Student: The target is MAM domain-containing glycosylphosphatidylinositol anchor protein 1-like, from Ostreidae, possibly just one domain: MCVLHYYCDFESVTEAGCFLTESHQDEFDWSRHTGGTSSVNTGPSSAIFGSYYKYIETSGNSENNRATLQSTVAFEEKMYCLTLYYHMYGSTIGELIIATQDGIQTPVTHWSMTGDQGNVWHRLPGVSLSLDPHTKVLITAVKGSSLYGDIAIDFVELWPFDCPQ

The starting minibinder is: AIRRLIRRYRRYRRRYQILQERLNFLKQTLNSQNLSDEERRILQEQIRETKRMLRRLRRIIIILAIIIIALIAA

The two are predicted to dock like this:
């Protein structure tokens, strides 16, 4: 049996080894970044691991615009556990969504978080996902009402076993 | 100056807390599931790596604490 632990730490410019890529069907893309973001009172001051992370830059985009990362690999038919770290600090934080999509069907949401979570990185403890070779994993950020809504993620991992509990 | 060091100390402590949560997740998974040999090997490697990162962070946190204490005493 081929058992793979997928991860994205965003440390490579080409993002080689990462199992996620930008979806070009949305209004804007996630940005790879280091250090603090450009807006005061939103966004992290540094990555949680290494130097680089992904975030949505909310300036210059409209409310409810979306940026989506989607998986690039064909999964085994089994349970997986997705973990990641997120930073959601600001007065107009929108939404961070983890979903799956079978083919062209409507995505199914498995976890989401809305609003300000304070100026600290958080660990998502685990999202159980039933995947197969036709399923895509989607990570979507939805822009809030102002530029005080940077959403960041780092060190996304997909474990080849179900989440504990 | 000392305020910047305290903020850095707090950031490293937060990072330590988060890695401890990751370690707990990995240990819990190891103990609670029937894993194949390969899955177990992946899990055990990640546990070792997380412990190494925690040791490095602990050293940094201690050094920052010593520096902060020295500056308060000056």
């Amino acid at each position: 049996m081929c058992v793979l632990h997928y991860y994205c730490d965003f440390e490579s410019v080409t993002e080689a080894g990462c199992f996620l890529t930008e979806s070009h069907q949305d209004e804007f893309d996630w940005s790879r970044h280091t250090g603090g973001t450009s807006s005061v009172n939103t966004g992290p001051s540094s990555a949680i691991f290494g130097s680089y992370y992904k975030y949505i830059e909310t300036s210059g985009n409209s409310e409810n615009n979306r940026a989506t990362l989607q998986s690039t690999v064909a999964f085994e038919e089994k349970m997986y556990c997705l973990t990641l770290y997120y930073h959601m600090y600001g007065s107009t934080i929108g939404e961070l969504i983890i979903a799956t999509q079978d083919g062209i069907q409507t995505p199914v949401t498995h976890w989401s978080m809305t609003g300000d979570q304070g100026n600290v990185w958080h660990r998502l403890p685990g999202v159980s996902l039933s995947l197969d070779p036709h399923t895509k994993v989607l990570i979507t950020a939805v822009k809030g009402s102002s530029l005080y809504g940077d959403i960041a993620i780092d060190f996304v991992e997909l474990w080849p076993f179900d989440c504990p509990q | 100056a000392i305020r910047r060091l305290i903020r850095r100390y707090r950031r490293y402590r937060r990072r330590y807390q988060i890695l401890q949560e990751r370690l707990n997740f990995l240990k819990q998974t190891l103990n609670s599931q029937n894993l194949s040999d390969e899955e177990r090997r992946i899990l055990q490697e990640q546990i070792r790596e997380t412990k190494r990162m925690l040791r490095r962070l602990r050293r940094i946190i201690i050094i920052l604490a010593i520096i902060i204490i020295a500056l308060i005493a000056a």

Tutor: Every structure and outcome here is a computed prediction, with no experimental measurement behind it.

Student: The first mutant changes binder arginine 14 to glutamate, leucine 19 to serine and glutamate 38 to phenylalanine. What happens?

Tutor: Predicted binding is about unchanged, so the starting design stays the reference. On the first helix, Glu14 gains contact with target Ile48 and Trp121, while little Ser19 nearly loses target Phe49. On the second, Phe38 adds target Cys2. Gains and losses may cancel.

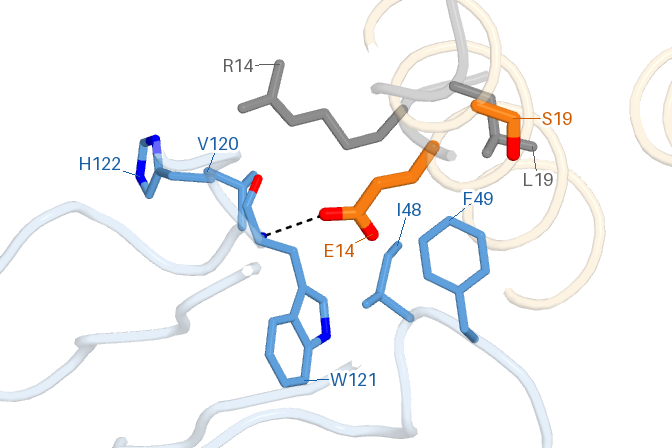
Arginine 14 to glutamate and leucine 19 to serine near target Ile48, Phe49 and Trp121, with old side chains gray, new ones orange and target residues blue. Only one of the repeated predictions is pictured each time, with dashes for its possible hydrogen bonds; only those that persist from model to model count as bonds in the text.

Student: What about leucine 19 to valine with arginine 22 to methionine?

Tutor: It underperforms badly in silico, with no reliable binding arrangement. In the reference, binder Arg22 lies against target Trp159 and forms a salt bridge with target Glu157. Uncharged methionine cannot make that bridge, a plausible cause, though valine may contribute.

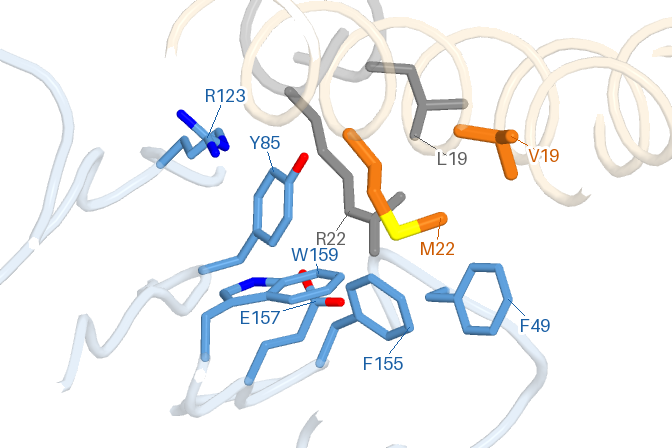
Leucine 19 to valine and arginine 22 to methionine, with target Phe49, Glu157 and Trp159.

Student: And isoleucine 18 to valine with leucine 19 to proline?

Tutor: Predicted binding is stronger, and this mutant becomes the reference. Val18 keeps target Ile48 and Tyr85, trading Trp121 for Phe49 and Phe155. Pro19 still touches Phe49, and binder Glu21 gains a hydrogen bond to Tyr85. Proline usually strains a helix, but together these edits may seat it better on the hydrophobic patch.

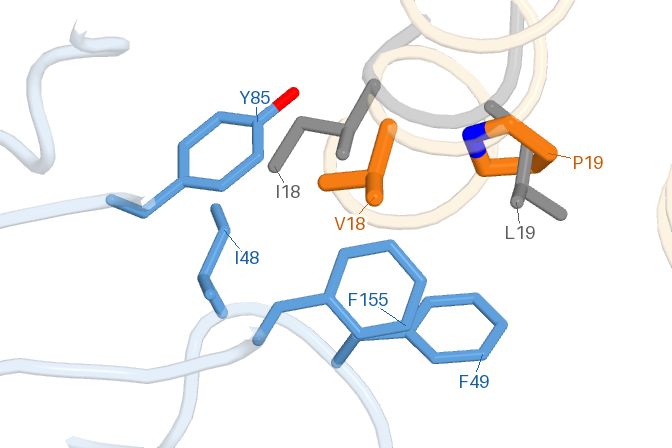
Isoleucine 18 to valine and leucine 19 to proline by target Ile48, Phe49, Tyr85 and Phe155, with the old binder overlaid on the new pose.

Student: Next come glutamate 21 to glutamine, isoleucine 42 to leucine and leucine 43 to phenylalanine.

Tutor: That is far inferior by the score, and the contacts don't show why. Gln21 still bonds to target Tyr85, Leu42 moves from target Val3 to His5 and Pro160, and Phe43 keeps target Phe161. Losing the negative charge beside target Arg123 is one possibility.

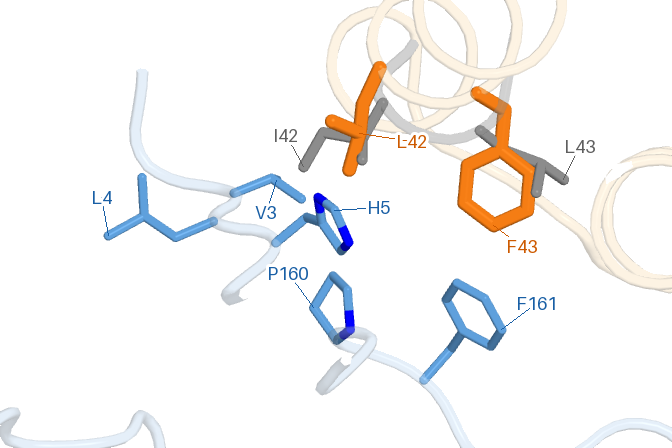
Isoleucine 42 to leucine and leucine 43 to phenylalanine near target Val3, His5, Pro160 and Phe161.

Student: How about serine 32 to alanine, isoleucine 42 to valine and methionine 53 to glutamine?

Tutor: The model sees little difference, and the reference stands. Binder positions 32, in the loop, and 53, on the second helix, only graze the target before and after. Val42 keeps target Val3 and adds Pro160, so a smaller hydrophobic residue seems acceptable there.

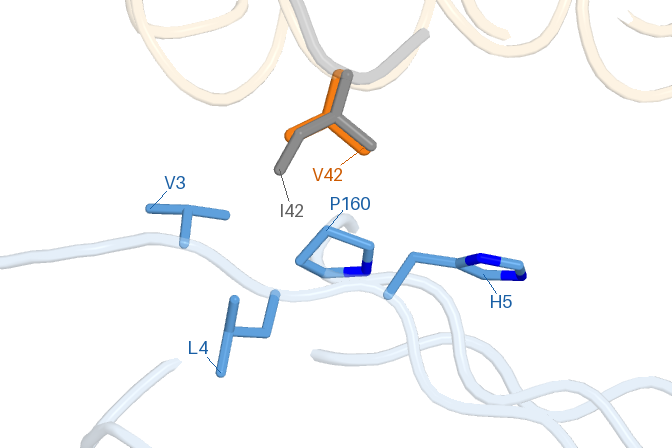
Isoleucine 42 to valine beside target Val3 and Pro160.

Student: What of phenylalanine 25 to isoleucine, leucine 26 to isoleucine and glutamate 38 to aspartate?

Tutor: These are expected to hurt greatly. The binder's Phe25 ring spans target Cys81, Thr83, Trp159, Phe161 and Pro164, whereas Ile25 merely brushes Arg123. Ile26 and Asp38 keep their partners, so the missing ring is the likeliest cause.

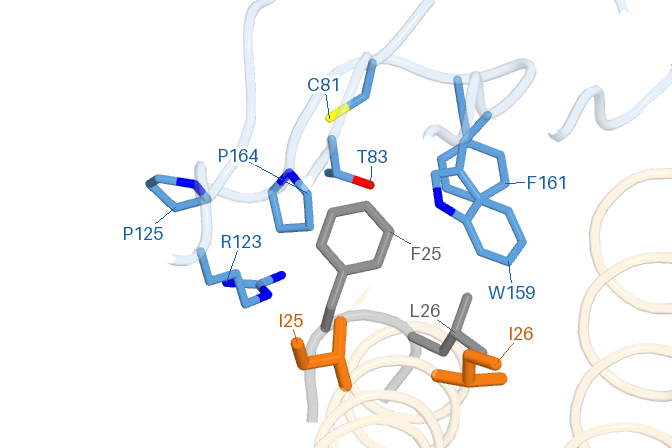
Phenylalanine 25 to isoleucine and leucine 26 to isoleucine amid target Cys81, Thr83, Trp159, Phe161 and Pro164.

Student: Suppose we change leucine 26 to tyrosine and threonine 29 to valine?

Tutor: By the model, it is much less likely to bind, and no trustworthy complex emerges. Binder Leu26 normally rests on target Trp159, and Thr29 on target Phe161. Valine is about threonine's size, so crowding by tyrosine is the easier explanation, though unproven.

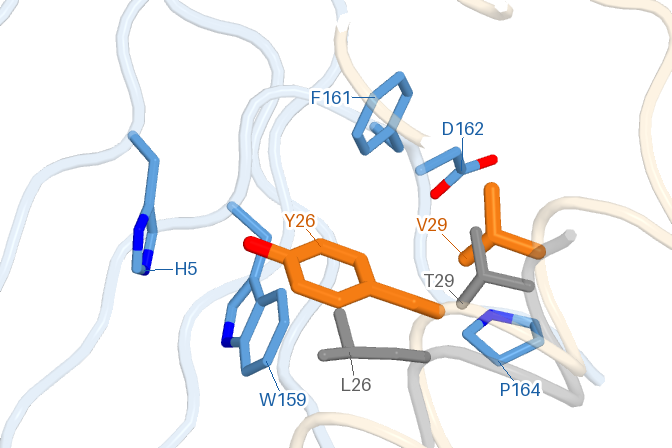
Leucine 26 to tyrosine and threonine 29 to valine near target Trp159 and Phe161.

Student: And valine 18 to tyrosine plus arginine 22 to histidine?

Tutor: Predicted binding is far weaker, with the binder's placement uncertain. Tyrosine may overfill the patch Val18 occupies, while histidine, shorter and mostly neutral, is a poor substitute in the salt bridge to target Glu157. Either could be responsible.

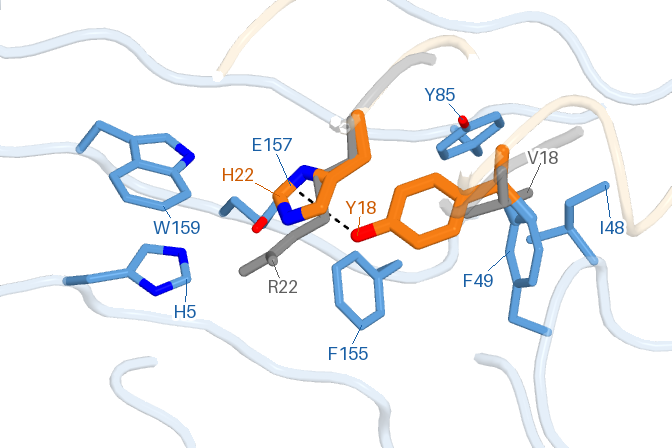
Valine 18 to tyrosine and arginine 22 to histidine, with target Phe49, Tyr85, Phe155 and Glu157.

Student: What about valine 18 to phenylalanine with glutamine 33 to serine?

Tutor: This mutant underperforms in silico. Phe18 trades target Phe155 for Trp121, and its backbone bonds to target Tyr85 while binder Glu21 loses that bond. In the loop, short Ser33 gives up glutamine's hydrogen bond to the target Cys163 backbone. Both changes may cost something.

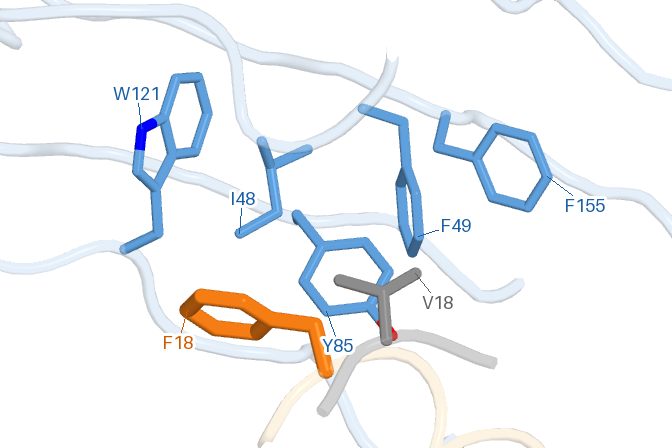
Valine 18 to phenylalanine among target Ile48, Phe49, Tyr85, Trp121 and Phe155.

Student: Now glutamate 21 to leucine and leucine 26 to serine?

Tutor: The pair is expected to hurt severely, and the model cannot place the binder with confidence. Leucine's side chain cannot hydrogen-bond to target Tyr85, and serine offers little hydrophobic surface to target Trp159. Their effects can't be separated.

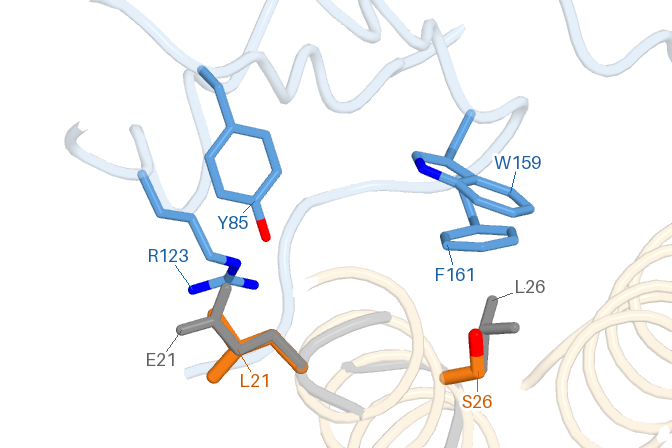
Glutamate 21 to leucine and leucine 26 to serine near target Tyr85, Arg123 and Trp159, with the mutant overlaid on the reference pose.

Student: How does glutamate 21 to lysine fare with glutamate 38 to glutamine?

Tutor: It is far inferior by the score. Lys21 loses the bond to target Tyr85 and puts positive charge beside target Arg123, while Gln38 keeps target Val3. With the glutamine and leucine mutants, this suggests binder position 21 needs its acid, though each carries other edits.

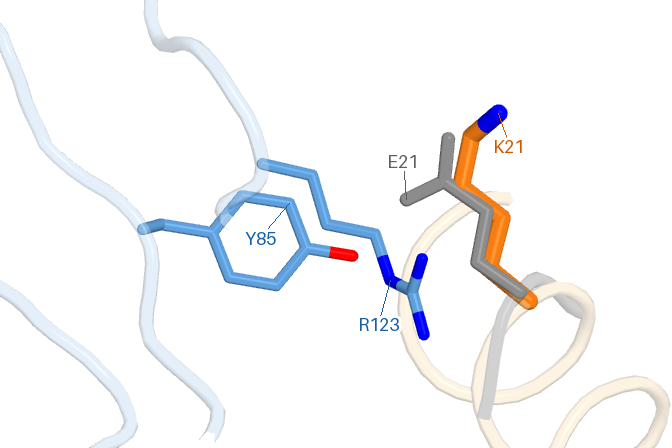
Glutamate 21 to lysine beside target Tyr85 and Arg123.

Student: Take arginine 15 to asparagine, isoleucine 42 to phenylalanine and isoleucine 61 to valine.

Tutor: Predicted binding is weaker. In this mutant, Asn15 lacks arginine's hydrogen bond to the target Gly50 backbone. Phe42 adds target His5 and Trp159, but binder Gln46 loses Trp159 and Leu35 loses target Phe161. Position 61 stays off the interface. The losses may outweigh the ring's gains.

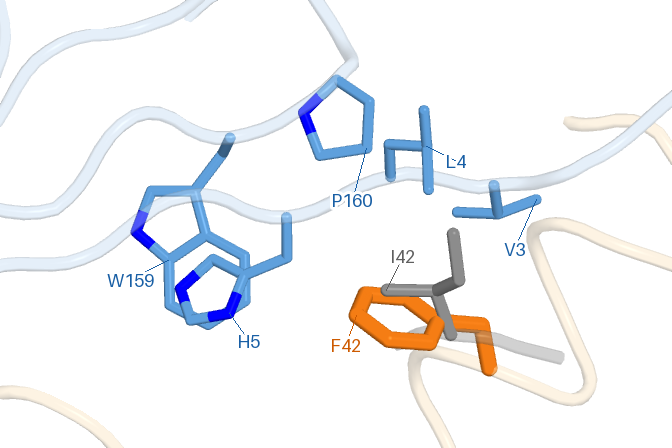
Isoleucine 42 to phenylalanine near target Val3, His5 and Trp159.

Student: And valine 18 to alanine with isoleucine 42 to valine?

Tutor: That underperforms by a wide margin in silico. Ala18 misses target Phe155, binder Glu21 loses its bond to target Tyr85, and Val42 shifts to target Leu4. Since Val42 was tolerated earlier, alanine is the main suspect, probably too small for the patch.

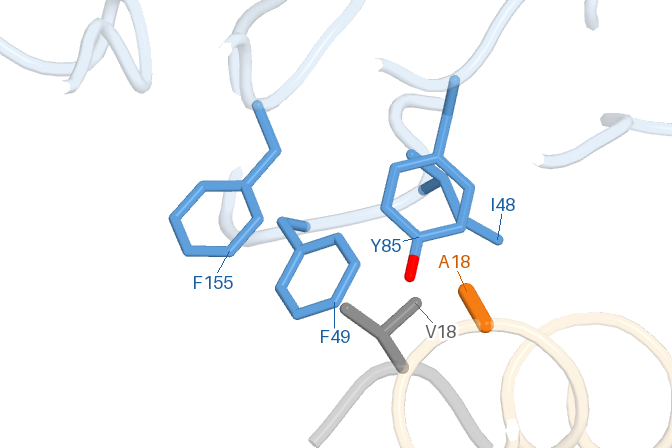
Valine 18 to alanine among target Ile48, Phe49, Tyr85 and Phe155.

Student: What about glutamine 17 to tryptophan, proline 19 to isoleucine and arginine 22 to tyrosine?

Tutor: The model finds it much less likely to bind. Trp17 makes no lasting contact, and Ile19 only skims target Ile48 and Phe49. Tyr22 hydrogen-bonds to target Glu157 but loses the salt bridge and Trp159, and the binder shifts. All three replacements of Arg22 accompany large drops, suggesting its charge and reach matter.

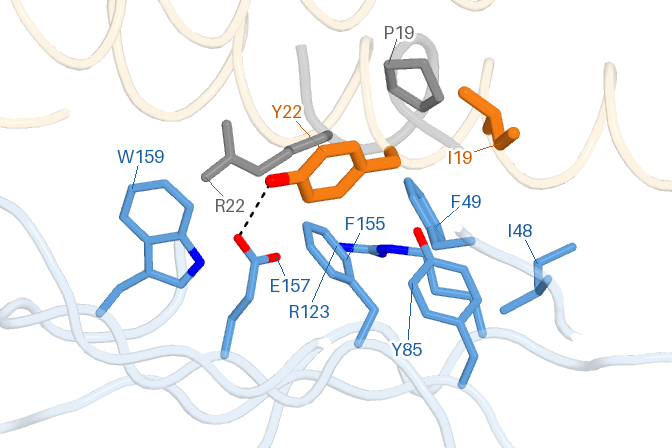
Proline 19 to isoleucine and arginine 22 to tyrosine near target Phe49, Tyr85, Glu157 and Trp159.

Student: Next, proline 19 to alanine, leucine 35 to lysine and glutamate 39 to lysine?

Tutor: Predicted binding is much weaker, without a dependable pose. Binder Glu39 forms a salt bridge with target Lys78, so reversing its charge probably brings repulsion. Lys35 also replaces a hydrophobic contact with target Phe161, and Ala19 offers target Phe49 less surface.

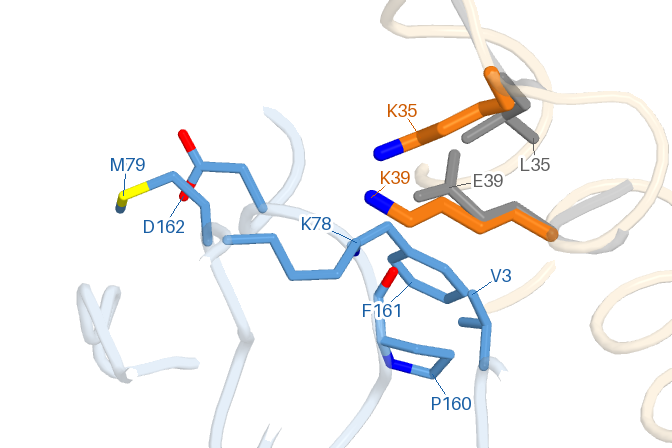
Leucine 35 to lysine and glutamate 39 to lysine near target Lys78 and Phe161, with the mutant overlaid on the reference pose.

Student: And arginine 11 to glutamine, arginine 15 to asparagine and proline 19 to tyrosine?

Tutor: This mutant outperforms the reference in silico and replaces it. Gln11 reaches target Gly50, which Arg11 did not. Asn15 now keeps the bond to that residue's backbone and touches target Phe49, where Tyr19 lays an aromatic ring. Binder Arg14 gains target Ala47 and Ile48. The group seems to fit this target loop better; Asn15's earlier showing suggests it depends on its neighbors.

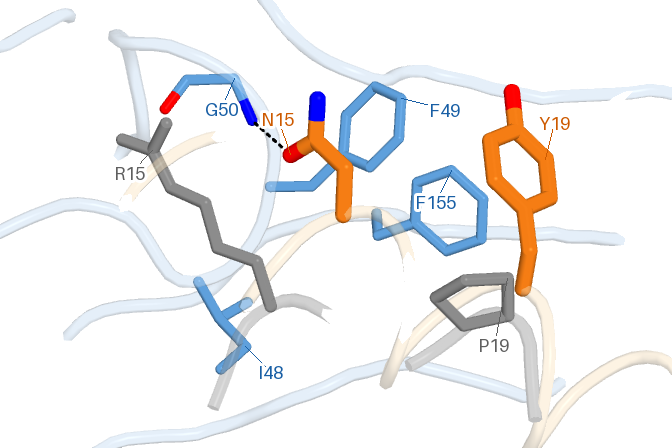
Arginine 15 to asparagine and proline 19 to tyrosine by target Ile48, Phe49 and Gly50.

Student: What about glutamine 28 to alanine, isoleucine 42 to phenylalanine and glutamine 44 to arginine?

Tutor: Together they are expected to hurt. Ala28 still touches target Pro164, and position 44 stays clear of the target. Where Ile42 meets target Leu4 and Pro160, Phe42 covers Val3, His5, Trp159, Pro160 and Phe161, though binder Glu39 loses Phe161. The contacts leave the decline unexplained.

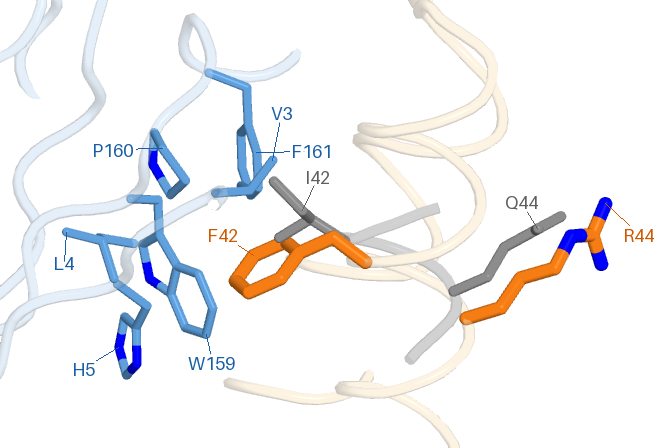
Isoleucine 42 to phenylalanine and glutamine 44 to arginine, with target Val3, His5, Trp159, Pro160 and Phe161.

Student: And glutamine 17 to arginine, threonine 29 to alanine and isoleucine 42 to phenylalanine?

Tutor: By the score it is about level, so the reference stays. Position 17 remains unengaged, and Ala29 keeps target Phe161 while adding Pro164. Phe42 spreads just as before, so its wider contact brings no evident benefit, and the previous decline may stem from its companion edits.

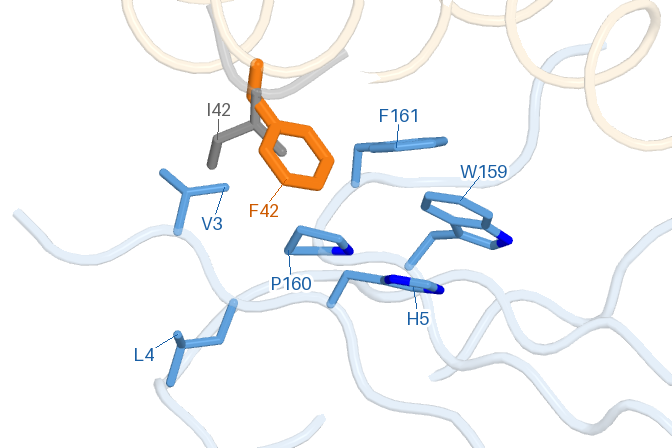
Isoleucine 42 to phenylalanine against target Val3, His5, Trp159, Pro160 and Phe161.

Student: Which design comes out best?

Tutor: The one carrying Gln11, Asn15, Val18 and Tyr19, whose predicted binding is far stronger than the starting design's: AIRRLIRRYRQYRRNYQVYQERLNFLKQTLNSQNLSDEERRILQEQIRETKRMLRRLRRIIIILAIIIIALIAA

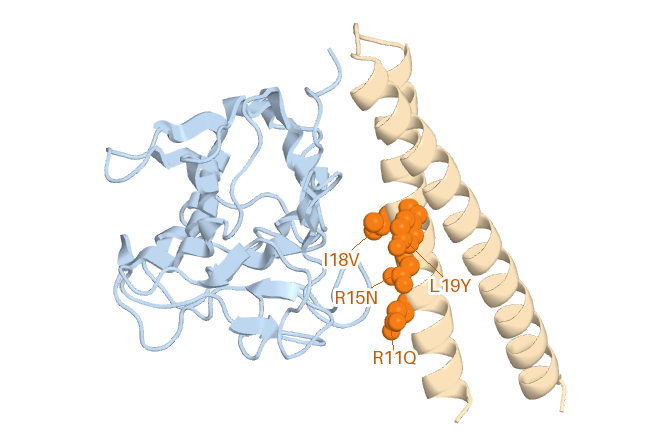
The final complex, with the target pale blue, the binder pale orange and side chains that differ from the start as orange spheres.

Student: So what does this target want from a binder?

Tutor: The predictions favor a first helix that covers two hydrophobic patches. At target Ile48, Phe49, Tyr85 and Phe155, that means a compact valine at binder position 18, with Tyr19 on Phe49 and polar Gln11 and Asn15 at Gly50. At target Trp159 and Phe161, it means an aromatic ring at binder position 25 and leucine at 26.

They also favor matched charges: binder Glu21 by target Tyr85 and Arg123, binder Arg22 against target Glu157, and binder Glu39 against target Lys78. Binder position 42 tolerates several hydrophobic sizes.

They weigh against removing or reversing those charges, losing the ring at 25, and going much larger or smaller at 18 or 26. Since edits always come in groups, each preference is an inference.